# Reading substitutions in a minibinder against IF-3

The target is bacterial translation initiation factor IF-3: MRRDSDEPRVNHRIRIPEIRLIDEEGNQVGIIATSVAMEMAQERGLDLVEVSPGSRPPVCRIMDFGKYKYEQSKKAKEARKKQHTVVVKEVQFRPKTDDHDYGFKLRNIIRFLEHKDKVKVTLRFRGREMSHMDFAMQTFQRLMADIAEHGKIEQEPKQEGRTVVMILAPLNEKERRPQRAREEEAASGGVQE

The starting binder has 63 residues: SLTEYDRDDMELLLHEMGENAREFEEILEENAGGDFDDDVIEDLVYIFEDFMNKLIKFLEVAA

The two are predicted to dock like this:
């Protein structure tokens, strides 16, 4: 079990004979024997937590330690999200997505990949749409071709119940084609009749 | 403040919520005057849950 300096001692790990107790409502009970504080916490179905080990005597509080750890883990996850980490964006298709909606969703998929996020592409059938798998695979094949210069396939289309799921990942710096090459191709391909 | 990326993300979420709302209505209309079988109920529940998940994501981006 990995420890950092902020992890408090709980219950039997509190070895000091006397502590200053704060109850679950924030009331100061005063300086009491640790054994008495443990009994009070147990009677309430809670934990005795050393919140200020540097104090003399140490300050302890009655609380739900499991809830405390959950909230601390949640705060740590929120702090990591403020750093740029890979996020998975979801884009949904229907079995018969028209060309307009396809283009709108393709543009968003490319934008997410260029922002270095992963894309979870989903297509769900209604309970009685069993015969539409061929259309779904055509859509995914079209999409795989259209995103080839912007991303890569991390997970190929896989049916999970009534949903087909594909996961796309961004290209790293070595995998990206130079923007100049893409612009030159678009210019040459844009010759009007 | 909201970036152009965040605004586009929110636009996609709203678009897909609209698709879900329309599909929900279509299923109700297709089954008007009859009982819903288990497949129809599963479809309606999925669409509603997906709608709610997208709303939550929308609000998370807006925060």
């Amino acid at each position: 079990m990995r420890r950092d300096s902020d992890e408090p001692r709980v219950n039997h790990r509190i070895r000091i004979p006397e502590i200053r107790l704060i109850d679950e409502e924030g009331n100061q009970v005063g300086i009491i024997a640790t054994s008495v504080a443990m009994e009070m916490a147990q009677e309430r179905g809670l934990d005795l937590v050393e919140v200020s080990p540097g104090s003399r005597p140490p300050v302890c509080r009655i609380m739900d330690f499991g809830k405390y750890k959950y909230e601390q883990s949640k705060k740590a996850k929120e702090a990591r999200k403020k750093q740029h980490t890979v996020v998975v964006k979801e884009v949904q298709f229907r079995p018969k997505t028209d060309d307009h909606d396809y283009g709108f969703k393709l543009r968003n998929i490319i934008r997410f990949l260029e922002h270095k996020d992963k894309v979870k592409v989903t297509l769900r059938f209604r309970g009685r749409e069993m015969s539409h798998m061929d259309f779904a695979m055509q859509t995914f094949q079209r999409l795989m071709a259209d995103i080839a210069e912007h991303g890569k396939i991390e997970q190929e289309p896989k049916q999970e119940g009534r949903t087909v799921v594909m996961i796309l990942a961004p290209l790293n710096e070595k995998e990206r084609r130079p923007q100049r090459a893409r612009e030159e191709e678009a210019a040459s391909g844009g010759v009007q009749e | 403040s909201l970036t152009e990326y965040d605004r586009d993300d929110m636009e996609l979420l709203l678009h897909e919520m609209g698709e879900n709302a329309r599909e929900f209505e279509e299923i109700l209309e297709e089954n008007a005057g009859g009982d819903f079988d288990d497949d129809v109920i599963e479809d309606l529940v999925y669409i509603f849950e997906d709608f709610m998940n997208k709303l939550i994501k929308f609000l998370e981006v807006a925060a």

The site spans a target helix carrying F104, N108, R111 and F112, strands carrying K89, E90, Q92 and R124, and loops carrying R94, R126 and R162. The binder meets it with two helices. Below, residues numbered 89 or higher are the target's, and the rest are the binder's.

All structures and binding effects here are computed, not measured. Each mutant is made from, and compared with, the current lead, initially the starting binder.

## E23V+D43N

What follows from removing two acids facing target arginines?

Prediction: Binding is about unchanged. V23 gives up the salt bridge to R126, while N43 replaces salt bridges to R124 and R162 with hydrogen bonds, which may compensate in part.

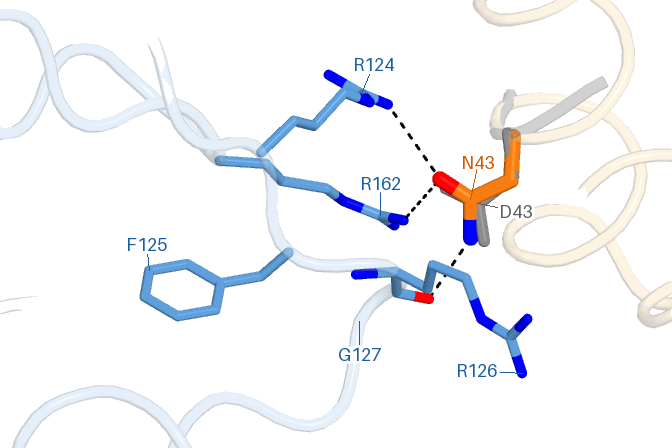
D43N beside target R124, R126 and R162, with the old side chain gray, the new one orange and target residues blue. Here and below, any dashes link polar atoms that lie close in one sampled model; a bond that most other predictions lack is treated as absent in the text.

## D8E+I27L

Do two conservative substitutions matter?

Prediction: This mutant scores level with the lead. The longer E8 keeps the salt bridge to R111 and adds a backbone hydrogen bond, and L27 rests against R126 as isoleucine does.

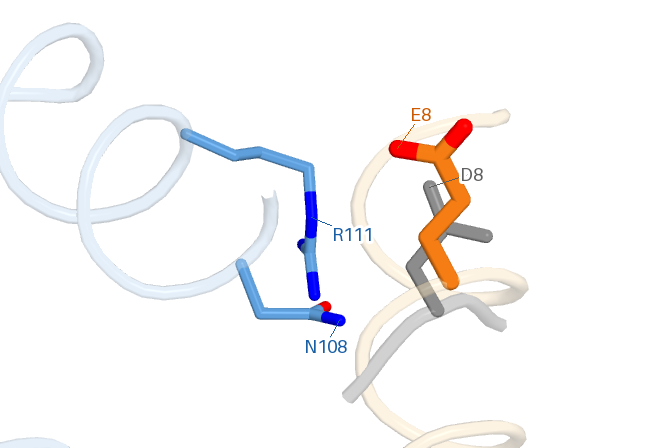
D8E near target N108 and R111.

## D9N+E42K

What if one acid turns neutral and another positive?

Prediction: Binding stays much the same. N9 still touches F112 but loses the salt bridge to K89, and K42 only grazes R162. Neither original charge pair appears essential.

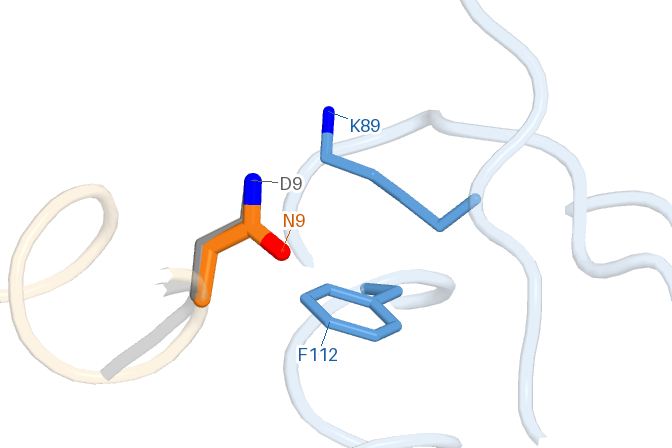
D9N with target K89 and F112.

## E16I+D39N

How do an isoleucine on the first helix and an amide on the second fare?

Prediction: The mutant is expected to be a weaker binder. I16 cannot hydrogen-bond through its side chain to the Q92 backbone, and E19 and N20 lose their bonds to Q92 too. N39 trades a salt bridge to R162 for a hydrogen bond, so either substitution could be responsible.

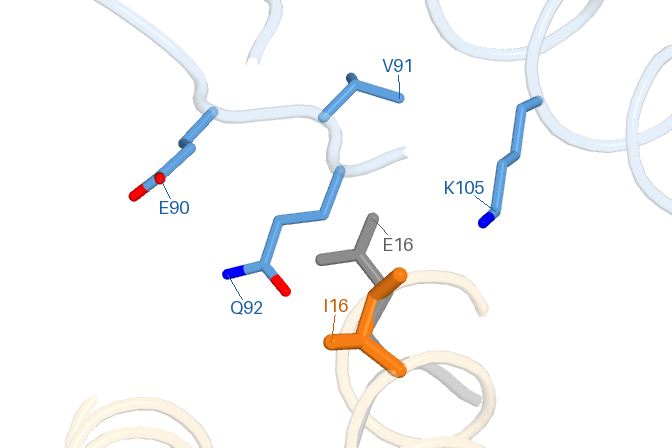
E16I beside target E90, V91 and Q92.

## I27V+K54H

What do two shorter side chains do?

Prediction: The mutant scores alongside the lead. V27 still reaches R126, and H54, like the lysine, hardly meets Q92.

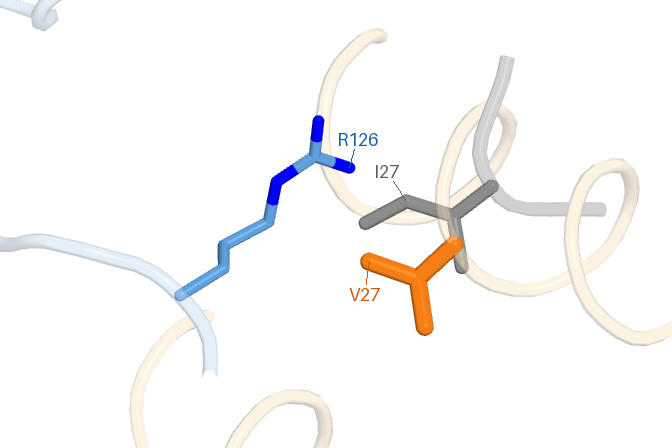
I27V against target R126.

## E16R+E23R

What happens when two glutamates become arginines?

Prediction: This mutant scores far below the lead, and no reliable bound arrangement emerges. E16 bonds to the Q92 backbone and E23 pairs with R126, so arginines plausibly disrupt both while bringing positive charge to an already basic surface.

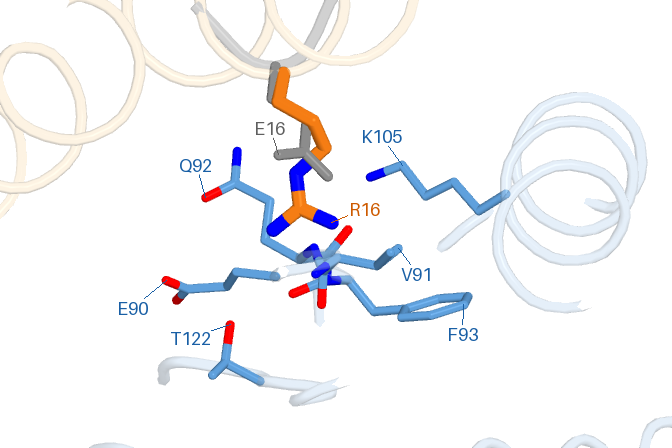
E16R overlaid on the earlier design's pose, near target Q92 and K105.

## E16Q+N53R

How about an amide at 16 and an arginine at 53?

Prediction: Binding is stronger, and this mutant becomes the current lead. Glutamine can both donate and accept hydrogen bonds, and Q16 engages the backbone of E90 as well as Q92. R53 takes over from K57 in pairing with E90, where N53 has no lasting contact. Either or both may explain the gain.

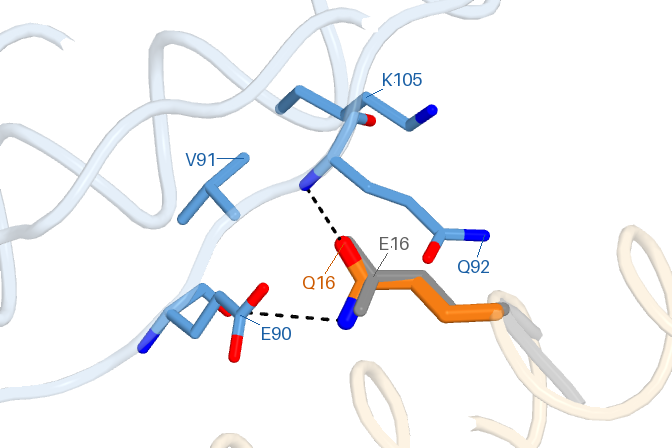
E16Q along target E90, V91 and Q92.

## E23D+Y46W

What comes of a shorter acid and a larger ring?

Prediction: The mutant binds more weakly. In the current lead, E23 both lies against and forms salt bridges with R94 and R126; D23 keeps only the salt bridges. W46 rests on R124 as tyrosine does, so the shorter reach at 23 is a possible cause.

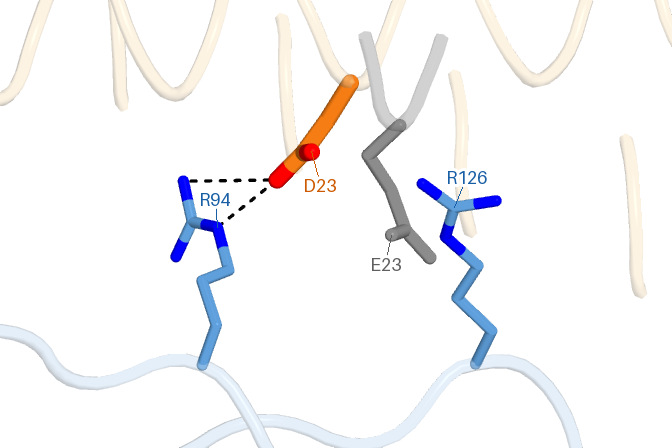
E23D with target R94 and R126.

## L12F+H15Y

How does the target helix receive two larger aromatics?

Prediction: Binding is essentially unchanged. F12 keeps leucine's contacts with F104, N108 and F112 and adds V91 and K105. Y15 stays on F104 and hydrogen-bonds to D101. Losing the D8 salt bridge to R111 and the D9 contact with F112 may offset these additions.

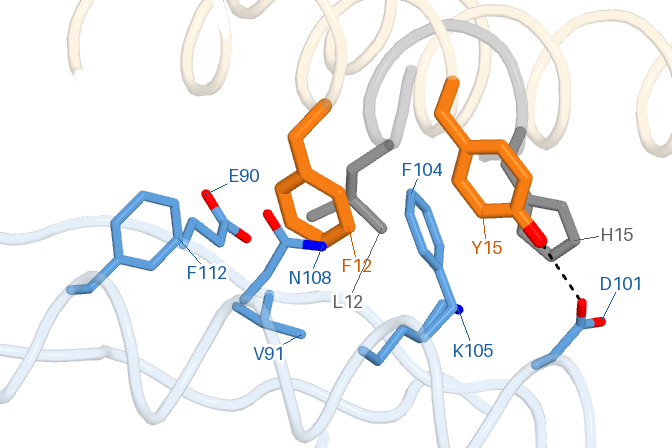
L12F+H15Y among target V91, D101, F104 and F112.

## H15E+Q16R

What do opposite charges at neighboring positions bring?

Prediction: Binding is much weaker. E15 sits near the negative D101, and R16 near the positive R94. Q16's backbone bonds disappear, as do those from E19 and N20 to Q92. Repulsion and a disrupted polar network probably both contribute.

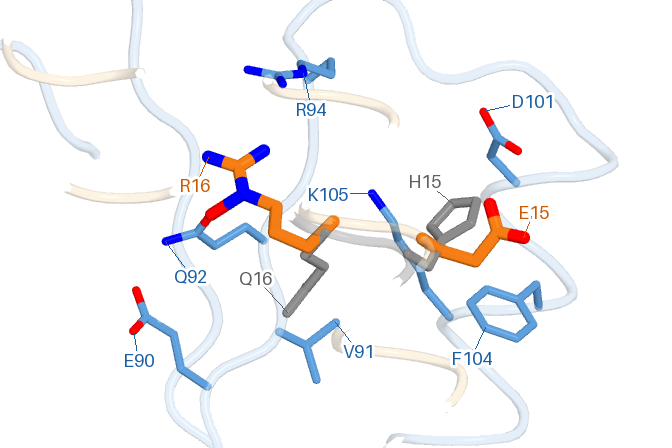
H15E+Q16R near target Q92, R94 and D101.

## Y46W+K54Y

What if the second helix carries more aromatic bulk?

Prediction: The mutant scores on a par with the lead. W46 touches both R124 and R162. In the current lead K54 forms a salt bridge with E90; Y54 lies against E90 instead and keeps the hydrogen bond to Q92. Tryptophan at 46 thus seems tolerable here.

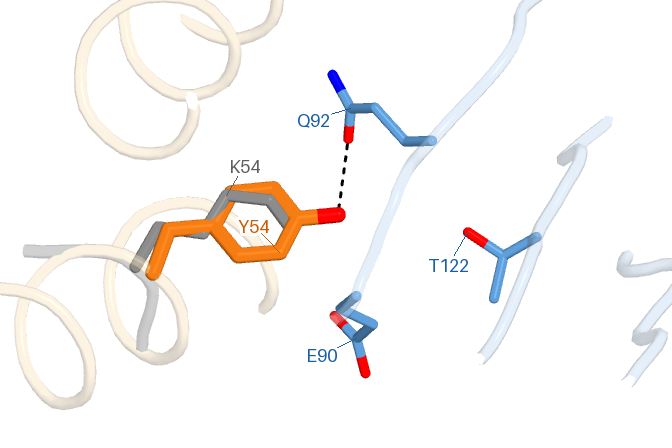
K54Y beside target E90 and Q92.

## H15Y+Q16E

What does tyrosine at 15 do with glutamate restored at 16?

Prediction: Binding is comparable to the lead's. Y15 adds contacts with D101 and K105, while E16 holds Q92 but loses the E90 backbone. These effects may cancel, or glutamine may matter little relative to glutamate.

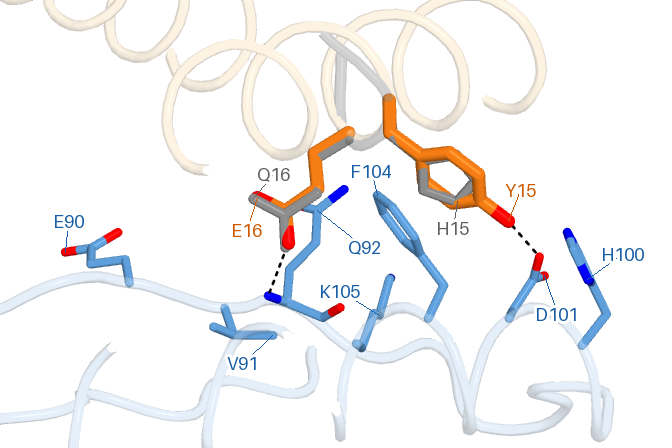
H15Y+Q16E near target Q92, D101 and F104, with the old binder overlaid on the new pose.

## D8Q+Q16Y

How do an amide at 8 and a ring at 16 compare?

Prediction: This mutant scores below the lead. Q8 holds R111 by a hydrogen bond rather than a salt bridge. Y16 keeps a bond to the Q92 backbone but loses E90, and E19 and N20 again release Q92, suggesting that the ring disturbs this network.

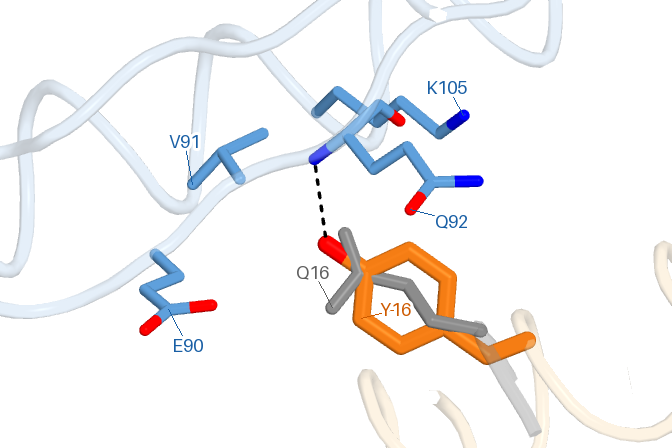
Q16Y beside target E90, V91 and Q92.

## L12F+D50S

What happens when phenylalanine at 12 accompanies serine at 50?

Prediction: The mutant binds more tightly and becomes the current lead. F12 again extends to V91 and K105. S50 removes a negative charge near E90 and hydrogen-bonds to Q92. Since L12F+H15Y brings no gain, relief of that repulsion is an attractive explanation, though neither substitution is tested alone.

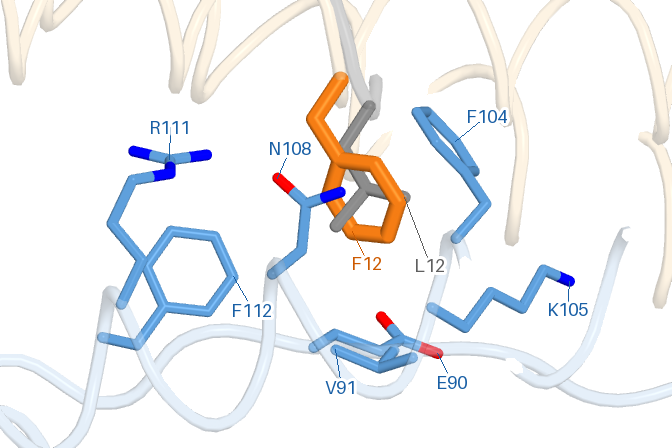
L12F among target V91, F104, N108 and F112.

## H15Y+K54Y

What does a new tyrosine on each helix do?

Prediction: The mutant is expected to be a far weaker binder, with no dependable docked structure. It replaces H15, which lies on F104, and K54, which engages E90 and Q92. Each substitution is tolerated in earlier pairings, and the contacts do not explain the difference.

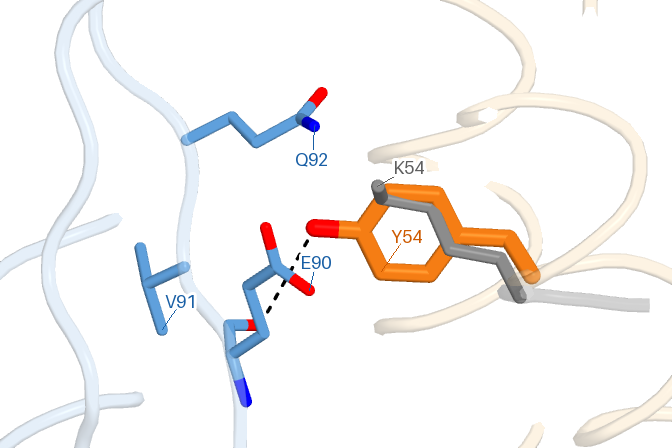
K54Y near target E90, V91 and Q92.

## E23V+Y46E

What if one glutamate is removed and another introduced?

Prediction: Binding is weaker. E46 gains a salt bridge to R124 at the expense of the aromatic ring, while V23 loses those to R94 and R126. Valine at 23 is tolerated in the starting binder, so the cost may lie at 46 or depend on the altered background.

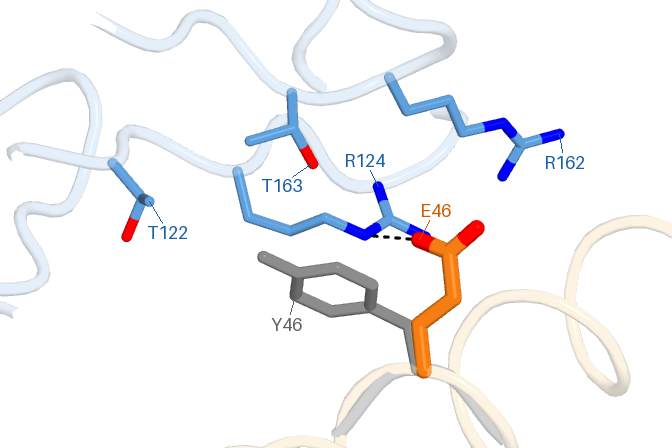
Y46E near target R124 and R162.

## What IF-3 wants from a binder

The best design carries L12F+E16Q+D50S+N53R, has a confidently modelled interface, and is predicted to bind more tightly than the starting binder: SLTEYDRDDMEFLLHQMGENAREFEEILEENAGGDFDDDVIEDLVYIFESFMRKLIKFLEVAA

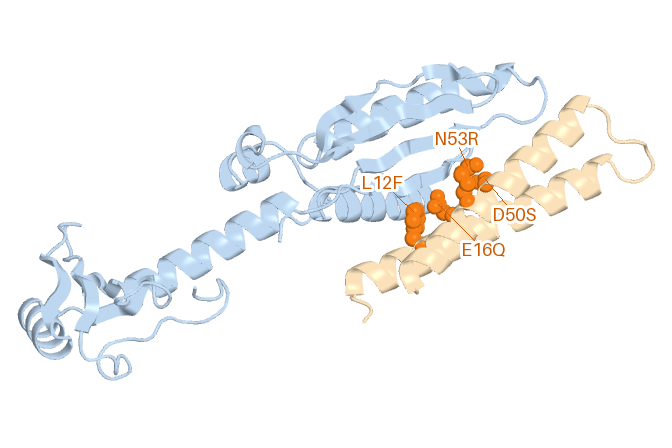
The whole complex, with the target pale blue, the binder pale orange and side chains that differ from the start as orange spheres.

The predictions favor a polar network around target Q92: glutamine or glutamate at binder position 16, supported by E19, N20 and a small, neutral S50. Basic side chains at 53 and 54 complement target E90. Against the target helix, the best design places Y5, leucine's larger replacement F12, and H15, although extra ring contacts do not guarantee a gain.

The arginine-rich loops are met by acids at 23, 26, 30, 42 and 43, with an aromatic at 46 resting on R124. Several of these salt bridges appear dispensable, but both later mutants that replace E23 score lower.

The predictions argue most strongly against arginine at 16, present in two mutants that score far below their leads. They also disfavor isoleucine or tyrosine there, an acid at 15 beside D101, and tyrosines at both 15 and 54. Because every substitution comes with a partner, these preferences remain inferences.